Researcher: The target is a transcriptional regulator-like protein from Ignicoccus, possibly a single domain of it, and the binder is a nanobody.

Target sequence: MLLRPHCEVAASEVLPSIRAAVVYYLSKHYNLSNYVIAKKIGTTASTVSNYLKDKRSKWDKVNEILNDPEASKLVKLMAKLIAEDKATPEDLSYLMCKTCRTLMRKWQKATCLPIPSF

Starting binder: QVQLQESGGGLVAAGGSLRLSCAASGNGLKFIPMGWYRQAPGKERELVASILLSGYAEYADSVKGRFTISRDNAKNTVYLAMASLKPEDTAVYYCAAETLPSVIRALYRGGDSFYWGQGTQVTVSS

A model of the two together, with the target as the first chain:
């Protein structure tokens, strides 16, 4: 718990922005419809549509992710694996966690509670 | 205890081939990326190749077309087939692997999720 709270604490703040970035790339780069994206990632077309609709705070974070050299590479890789039906749940979990750690470091959220008092 | 055991290194003439193997042990652990790094004397350790659980592989530009990484997920074993070897490929080759850490493992082991082997020497003679 305490040693890995950044990923768990970030679930409401960071992970949705990463998912939105992946969905955006699937839609724009791979030209997949909302229905196809929803099937590939196990959700609904309305959920995919909500990711693609620009909301103020989410869009600022999505833009930052797509412009970051490290995070955008990971997002593009996740999108490629999903688009080609080559993704395993374990690979996606790993890549999501790595992207989250990268962004937590860059957004300075991980410096609030030091380890081991963490 | 996680252990990565490399094998298959040795001396080979330029233009020759070698196949490295690395078996990872760790009860109940799933290694997501596995790969190979190398370090020549006086140089920094560099990524040679990595492979995800799905089989998606990446290579350093210097080895593309000559090296092939593969894995056997049932054996937790990664392989590096090296062909058309050059003297510049001479280095110690290290197996590497990463897991997602458990909360309990992180608490008692300091959060380590990235593991290295001891290294195997590859020497390519001109």
């Amino acid at each position: 718990m305490l040693l890995r709270p950044h990923c768990e604490v970030a679930a409401s703040e960071v992970l949705p922005s990463i998912r939105a970035a992946v969905v955006y790339y699937l839609s724009k780069h791979y030209n997949l419809s909302n229905y196809v994206i929803a099937k590939k990632i196990g959700t609904t077309a309305s959920t995919v549509s909500n990711y693609l609709k620009d909301k103020r705070s989410k869009w600022d974070k999505v833009n930052e992710i797509l412009n970051d050299p490290e995070a955008s590479k990971l997002v593009k890789l996740m999108a490629k694996l999903i688009a080609e039906d080559k993704a395993t749940p374990e690979d996606l979990s790993y890549l999501m966690c790595k992207t989250c750690r990268t962004l937590m470091r860059k957004w300075q959220k991980a410096t609030c509670l030091p380890i081991p008092s963490f | 205890q996680v252990q990565l055991q490399e094998s298959g290194g040795g001396l080979v003439a330029a233009g020759g081939s070698l196949r490295l193997s690395c078996a990872a042990s760790g009860n109940g652990l799933k290694f997501i990326p596995m790969g190979w790094y190398r370090q020549a004397p006086g140089k920094e350790r560099e990524l040679v190749a990595s492979i995800l659980l799905s089989g998606y592989a990446e290579y350093a530009d210097s080895v593309k077309g000559r090296f092939t990484i593969s894995r056997d997920n049932a054996k937790n074993t990664v392989y590096l087939a090296m062909a058309s070897l050059k003297p510049e490929d001479t280095a110690v080759y290290y197996c590497a692997a990463e897991t997602l850490p458990s909360v309990i493992r992180a608490l008692y082991r300091g959060g380590d999720s990235f593991y290295w082997g001891q290294g195997t020497q590859v020497t390519v003679s001109s």

Where do they meet?

Modeller: At a largely helical site that includes target Glu90, Asp91 and Tyr94. Numbering runs sequentially along each chain, without an antibody scheme. Every structure here, and every gain, loss or tie, is computed rather than measured. Each mutant is built on and compared with the reference, the best design so far.

Researcher: What do K30Y, A106R and L107V do?

Modeller: This mutant is predicted to bind worse. Binder Lys30 has a salt bridge to target Glu90, which tyrosine cannot replace. Binder Ala106 rests against target Arg4, whereas the new arginine lies near target Arg101 and may be repelled. Binder position 107 has no stable contact either way.

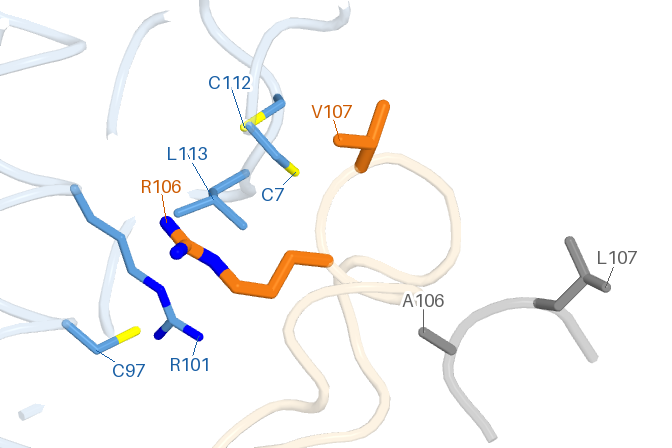
L107V and A106R near target Cys97 and Arg101, with the old binder overlaid on the new pose, old side chains gray, new ones orange and target residues blue. Each close-up shows one of several predicted models, with close polar atoms joined by dashes; the text goes by what most predictions agree on, which may be fewer bonds.

Researcher: And I32F with S113Q?

Modeller: Predicted binding is far worse. Binder Ile32 sits against target Glu90 and Tyr94, but the phenylalanine holds neither, and the nanobody docks differently. Binder position 113 has no lasting contact before or after, though its edit may contribute.

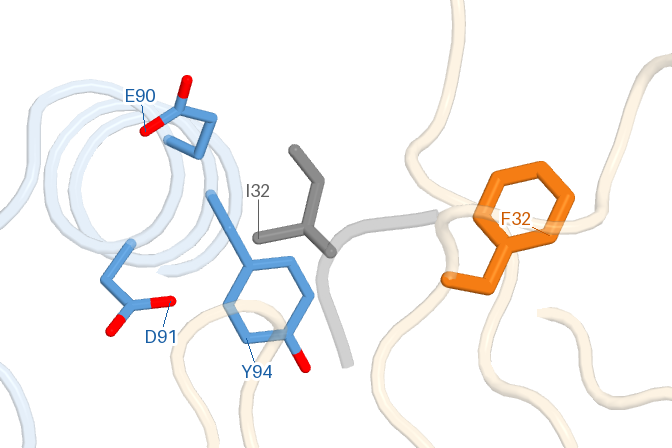
I32F beside target Glu90, Asp91 and Tyr94.

Researcher: What about K30N, S54I and V103S?

Modeller: The mutant is predicted to bind far worse, and no reliable pose emerges. Binder Ser54 hydrogen-bonds to target Asp91 through both backbone and side chain, and isoleucine lacks its hydroxyl. K30N also removes the charge that pairs with target Glu90, while binder Val103 has no regular contact to lose.

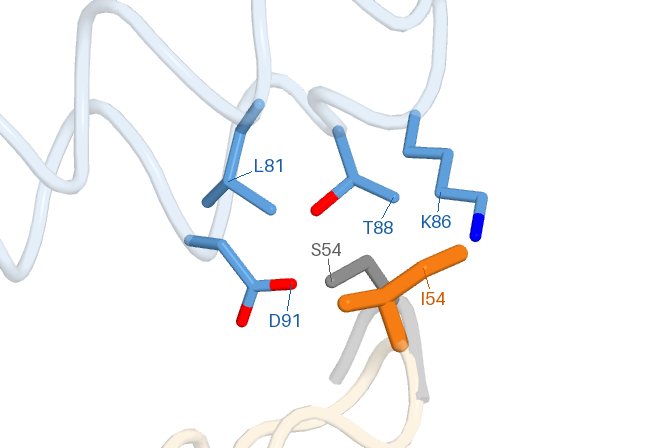
S54I with target Leu81, Thr88 and Asp91.

Researcher: P33L and F114L?

Modeller: Worse binding is predicted. Leucine at binder position 33 touches target Tyr94 as proline does, and binder position 114 stays unengaged. The pose moves, bringing binder Leu52 onto that tyrosine but ending binder Lys30's packing against target Glu90. These mixed changes do not clearly explain the loss.

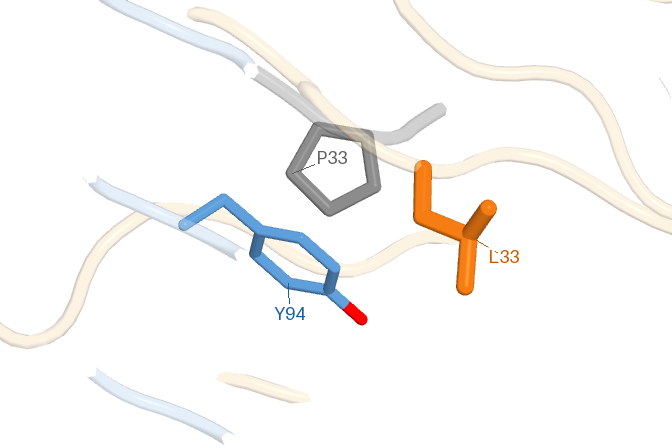
P33L next to target Tyr94.

Researcher: How about P33F with L53K?

Modeller: It is predicted to bind about the same, so the reference stays. Binder Phe33 keeps the contact with target Tyr94. Binder Lys53 gains a salt bridge to target Glu90, but binder positions 53 and 54 lose their backbone hydrogen bonds to target Asp91. Gains and losses may cancel.

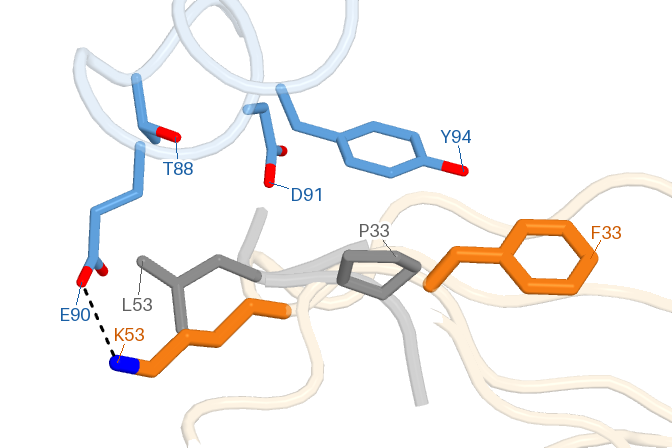
L53K and P33F with target Glu90, Asp91 and Tyr94.

Researcher: K30Q and I32W?

Modeller: This pair is predicted to bind worse. Neutral glutamine gives up the salt bridge to target Glu90. The tryptophan still touches that glutamate but, unlike isoleucine, misses target Tyr94, as binder Leu100 now does too.

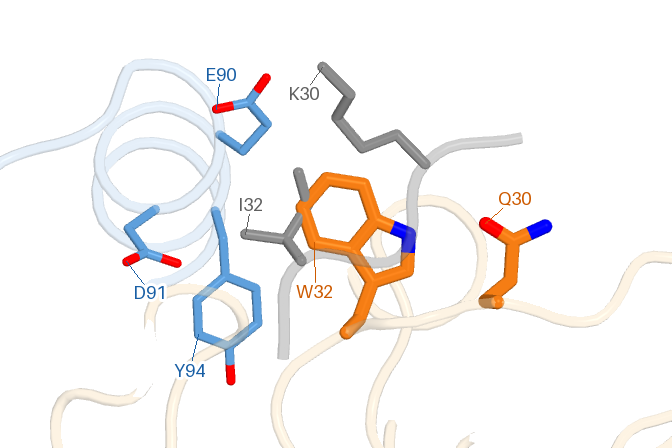
I32W and K30Q near target Glu90, Asp91 and Tyr94.

Researcher: What happens with L53F, S54E and L107M?

Modeller: Binding is predicted to be much worse, with no trustworthy pose. S54E replaces a hydrogen-bond donor with a negative charge beside target Asp91, a plausible cause. However, L53F also alters a side chain lying against target Glu90. Binder Leu107 has no settled contact in the reference.

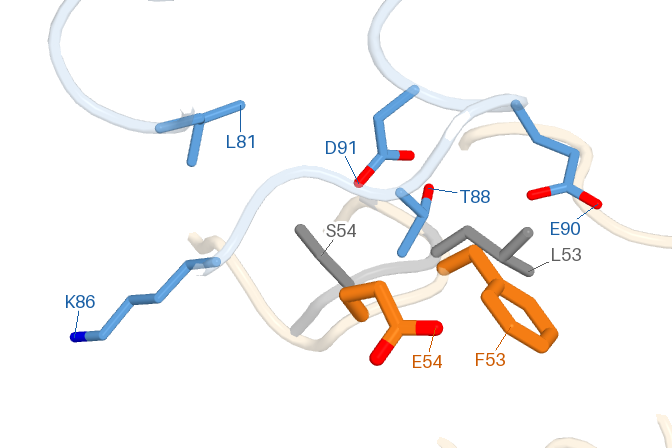
S54E and L53F overlaid on the reference pose, near target Glu90 and Asp91.

Researcher: D112L with F114A?

Modeller: This mutant is predicted to bind better and becomes the reference. Neither CDR3 position holds the target before or after, so the effect seems indirect, perhaps through loop shape. In the adjusted pose, binder Leu52 and Val103 reach target Tyr94, and binder Glu98 forms a salt bridge with target Lys98.

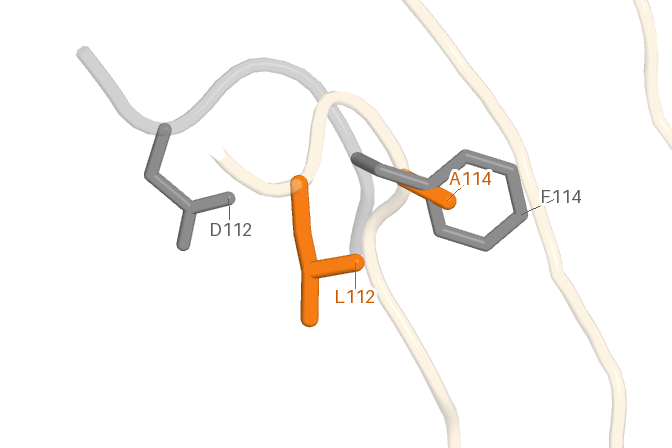
F114A and D112L, with no target residue near enough to draw.

Researcher: I32L, L53A and S54R?

Modeller: The prediction is far worse binding, and the pose is too uncertain to read. Binder Ile32, Leu53 and Ser54 all meet target Asp91 in the reference. Arginine complements that residue's charge but may be too long for serine's place, while alanine would offer target Glu90 less surface.

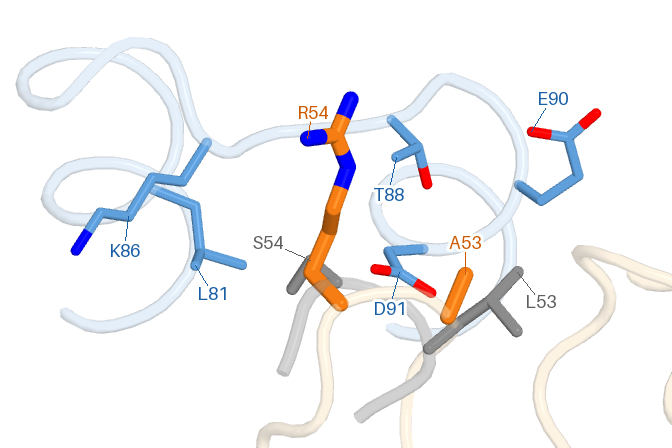
S54R and L53A with target Thr88, Glu90 and Asp91.

Researcher: And E98Y with L107S?

Modeller: They make predicted binding worse. Binder Glu98 hydrogen-bonds to target Tyr94 and pairs with target Lys98, whereas tyrosine retains only the packing on target Tyr94. Binder Leu107, which now lies against target Cys100 and Arg101, becomes a small polar residue that merely grazes target Pro5, Cys7 and Cys112.

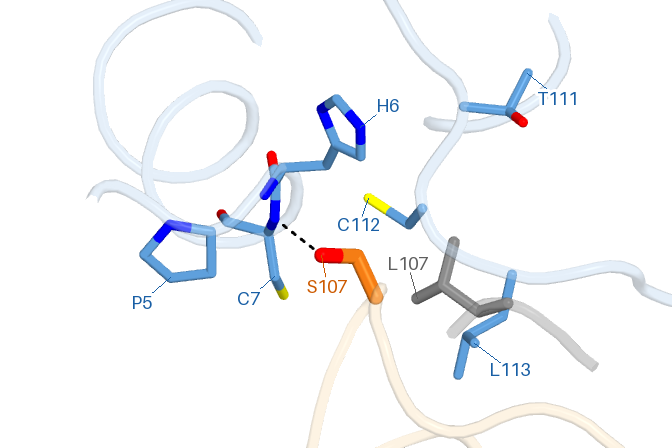
L107S near target Pro5, Cys7 and Cys112, with the old binder overlaid on the new pose.

Researcher: What of L100Y and R109S?

Modeller: That mutant is predicted to bind far worse. Binder Leu100 fits against target Ser93 and Cys97, but tyrosine meets target Tyr94 instead, and binder Glu98 loses its bridge to target Lys98. A rigid ring may fit this spot poorly. R109S removes only a faint contact with target Thr111.

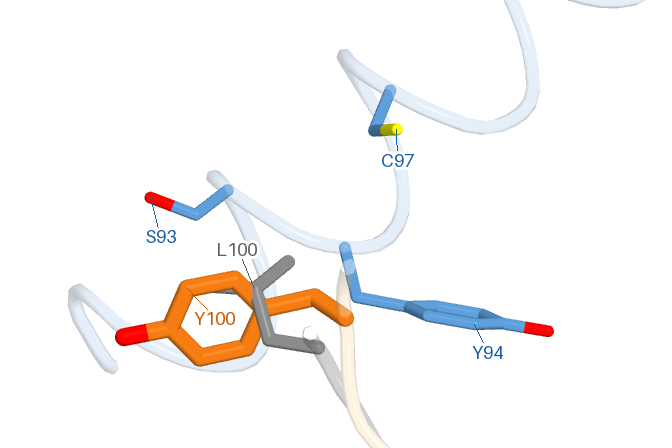
L100Y beside target Ser93, Tyr94 and Cys97.

Researcher: I32F, P33W and G111D?

Modeller: Together they are predicted to bind better, and all are carried forward. Both new CDR1 rings lie against target Tyr94, possibly covering it more fully than isoleucine and proline. Binder Asp111 only brushes target Arg101, losing glycine's backbone hydrogen bond, and binder Lys30 loses its salt bridge. Since I32F also appears in a much poorer mutant, its effect may depend on the accompanying residues.

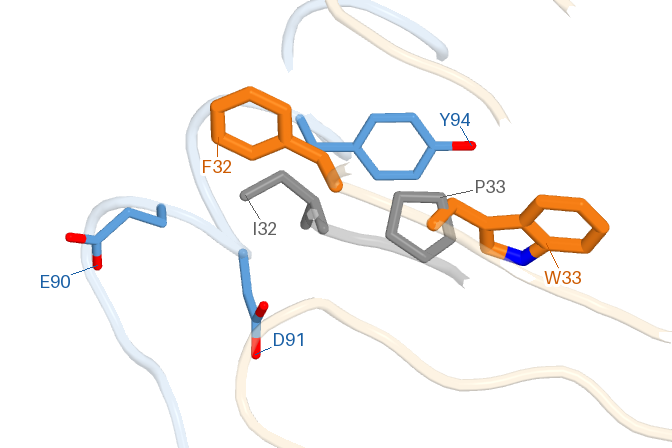
I32F and P33W with target Glu90, Asp91 and Tyr94.

Researcher: How do L52I, S54Q and E98V fare?

Modeller: Far worse binding is predicted, without a dependable pose. The edits reshape binder Leu52 against target Asp91 and Tyr94, remove the hydroxyl bonded to target Asp91, and delete the carboxylate serving target Tyr94 and Lys98. Any of these could be responsible.

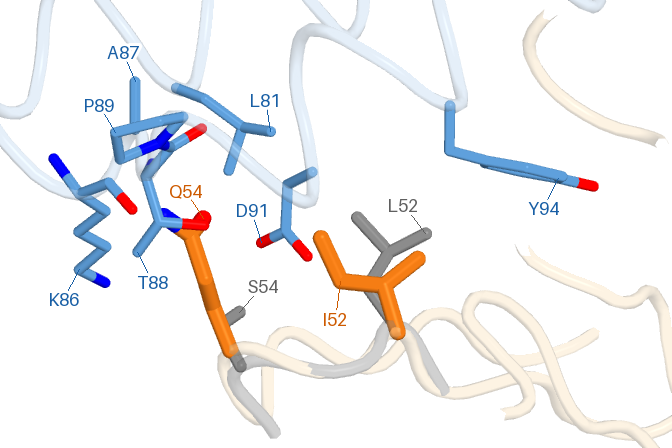
L52I and S54Q overlaid on the reference pose, near target Asp91 and Tyr94.

Researcher: F32I with L53K?

Modeller: This one is predicted to bind worse. Isoleucine keeps phenylalanine's partners, target Glu90 and Tyr94, with a smaller side chain. Lysine again bridges to target Glu90 while the backbone bonds to target Asp91 disappear. The repeat suggests that lysine displaces CDR2, though neither edit is isolated.

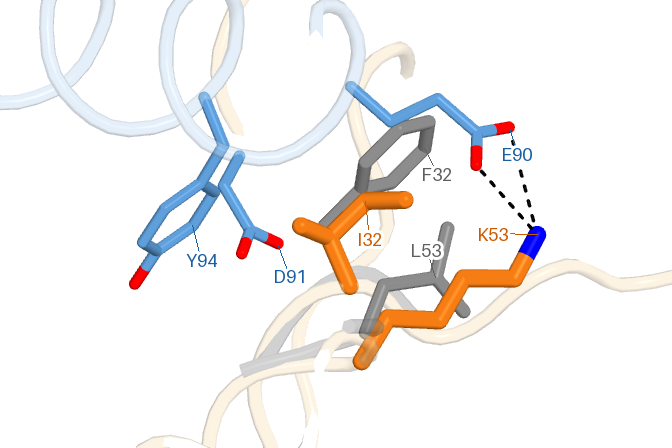
F32I and L53K beside target Glu90, Asp91 and Tyr94.

Researcher: And E58Q with L100M?

Modeller: Predicted binding is better, making this the reference. Binder Leu100 touches target Tyr94 and Cys97, and methionine spans target Ser93 as well, perhaps because it flexes where a ring cannot. Binder Glu98 adds a salt bridge to target Arg101. Binder Gln58 keeps the contact with target Leu77 while shedding a charge beside that nonpolar residue, which could also help.

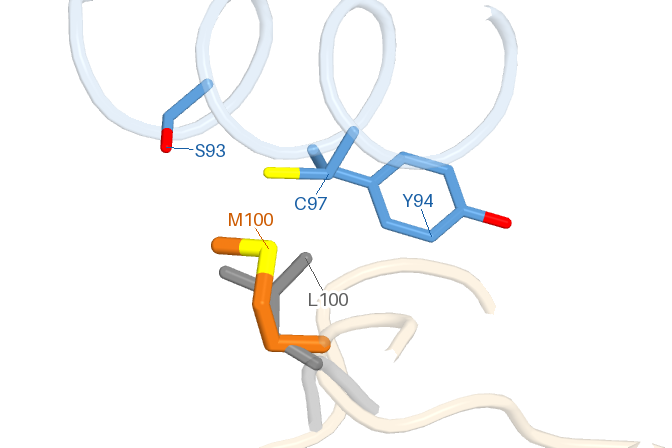
L100M with target Ser93, Tyr94 and Cys97.

Researcher: L52G and S113P?

Modeller: The mutant is predicted to bind much worse and has no credible pose. Glycine removes the side chain nestled against target Asp91, Tyr94 and Leu95. Binder Ser113 now hydrogen-bonds to target Arg101, and proline lacks its hydroxyl and constrains the backbone.

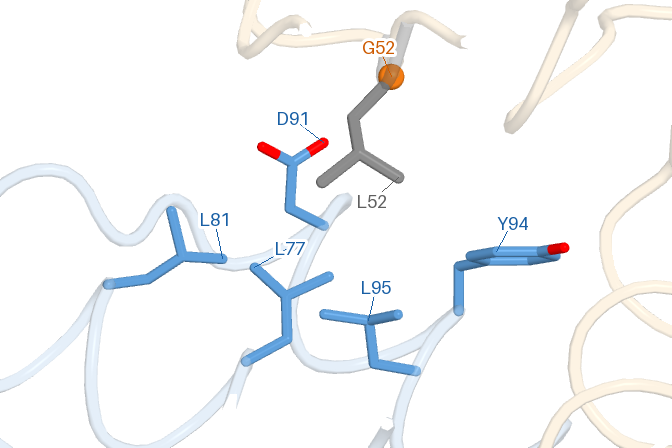
L52G overlaid on the reference pose, near target Asp91, Tyr94 and Leu95.

Researcher: What about S102P and Y108H?

Modeller: Predicted binding is essentially unchanged, and neither edit is kept. Binder Ser102 only skims target Arg101, while binder Tyr108 touches target His6 and hydrogen-bonds to the backbone of target Leu113. These contacts vanish, so they may be dispensable, or offset by a new backbone bond from binder Gly110 to target Arg101.

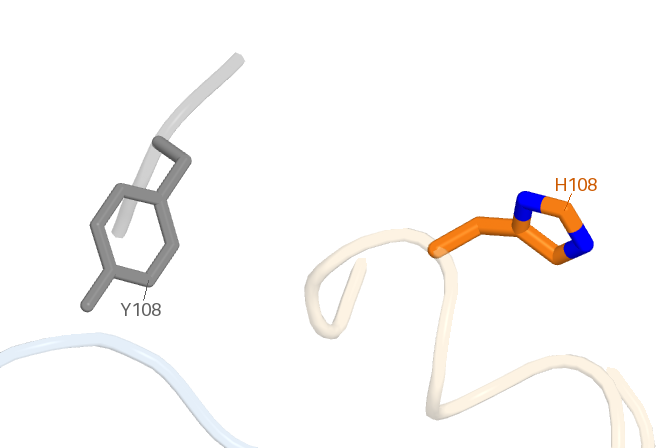
Y108H with the old binder overlaid on the new pose and no target residue near enough to draw.

Researcher: Which design is best overall?

Modeller: The one carrying I32F, P33W, E58Q, L100M, G111D, D112L and F114A. It is predicted to bind far better than the start, with a confidently modelled interface.

Its sequence: QVQLQESGGGLVAAGGSLRLSCAASGNGLKFFWMGWYRQAPGKERELVASILLSGYAQYADSVKGRFTISRDNAKNTVYLAMASLKPEDTAVYYCAAETMPSVIRALYRGDLSAYWGQGTQVTVSS

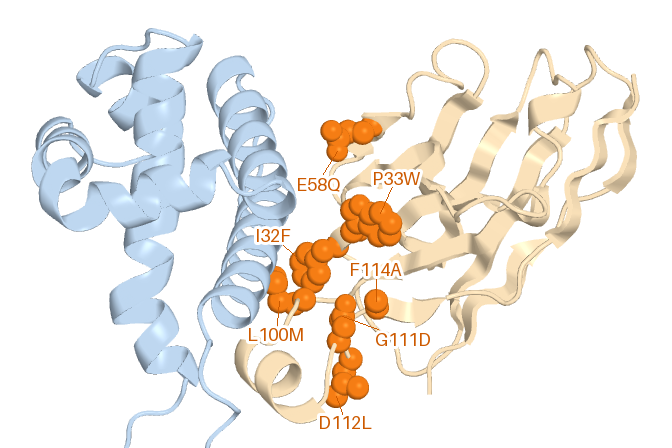
The whole final complex, with the target pale blue, the binder pale orange and side chains that differ from the start as orange spheres.

Researcher: What does this target want from a binder?

Modeller: The predictions favor surrounding target Tyr94 with hydrophobic binder side chains: aromatic Phe32 and Trp33 together, Leu52, and a flexible Met100 that also reaches target Ser93 and Cys97. They favor binder Leu53 and a small Ser54 hydrogen-bonding to target Asp91. They also favor an acidic binder Glu98 engaging target Tyr94, Lys98 and Arg101, with binder Asp111 and Ser113 as further partners for that arginine.

Because the edits come in groups, the warnings are inferences. Every mutant replacing binder Ser54 with something larger, whatever its charge, is predicted to bind far worse. On the binder, the predictions also argue against glycine at 52, tyrosine at 100, losing the acid at 98, and placing a positive charge near target Arg101. Trading the backbone bonds to target Asp91 for a salt bridge to target Glu90 brings no predicted gain.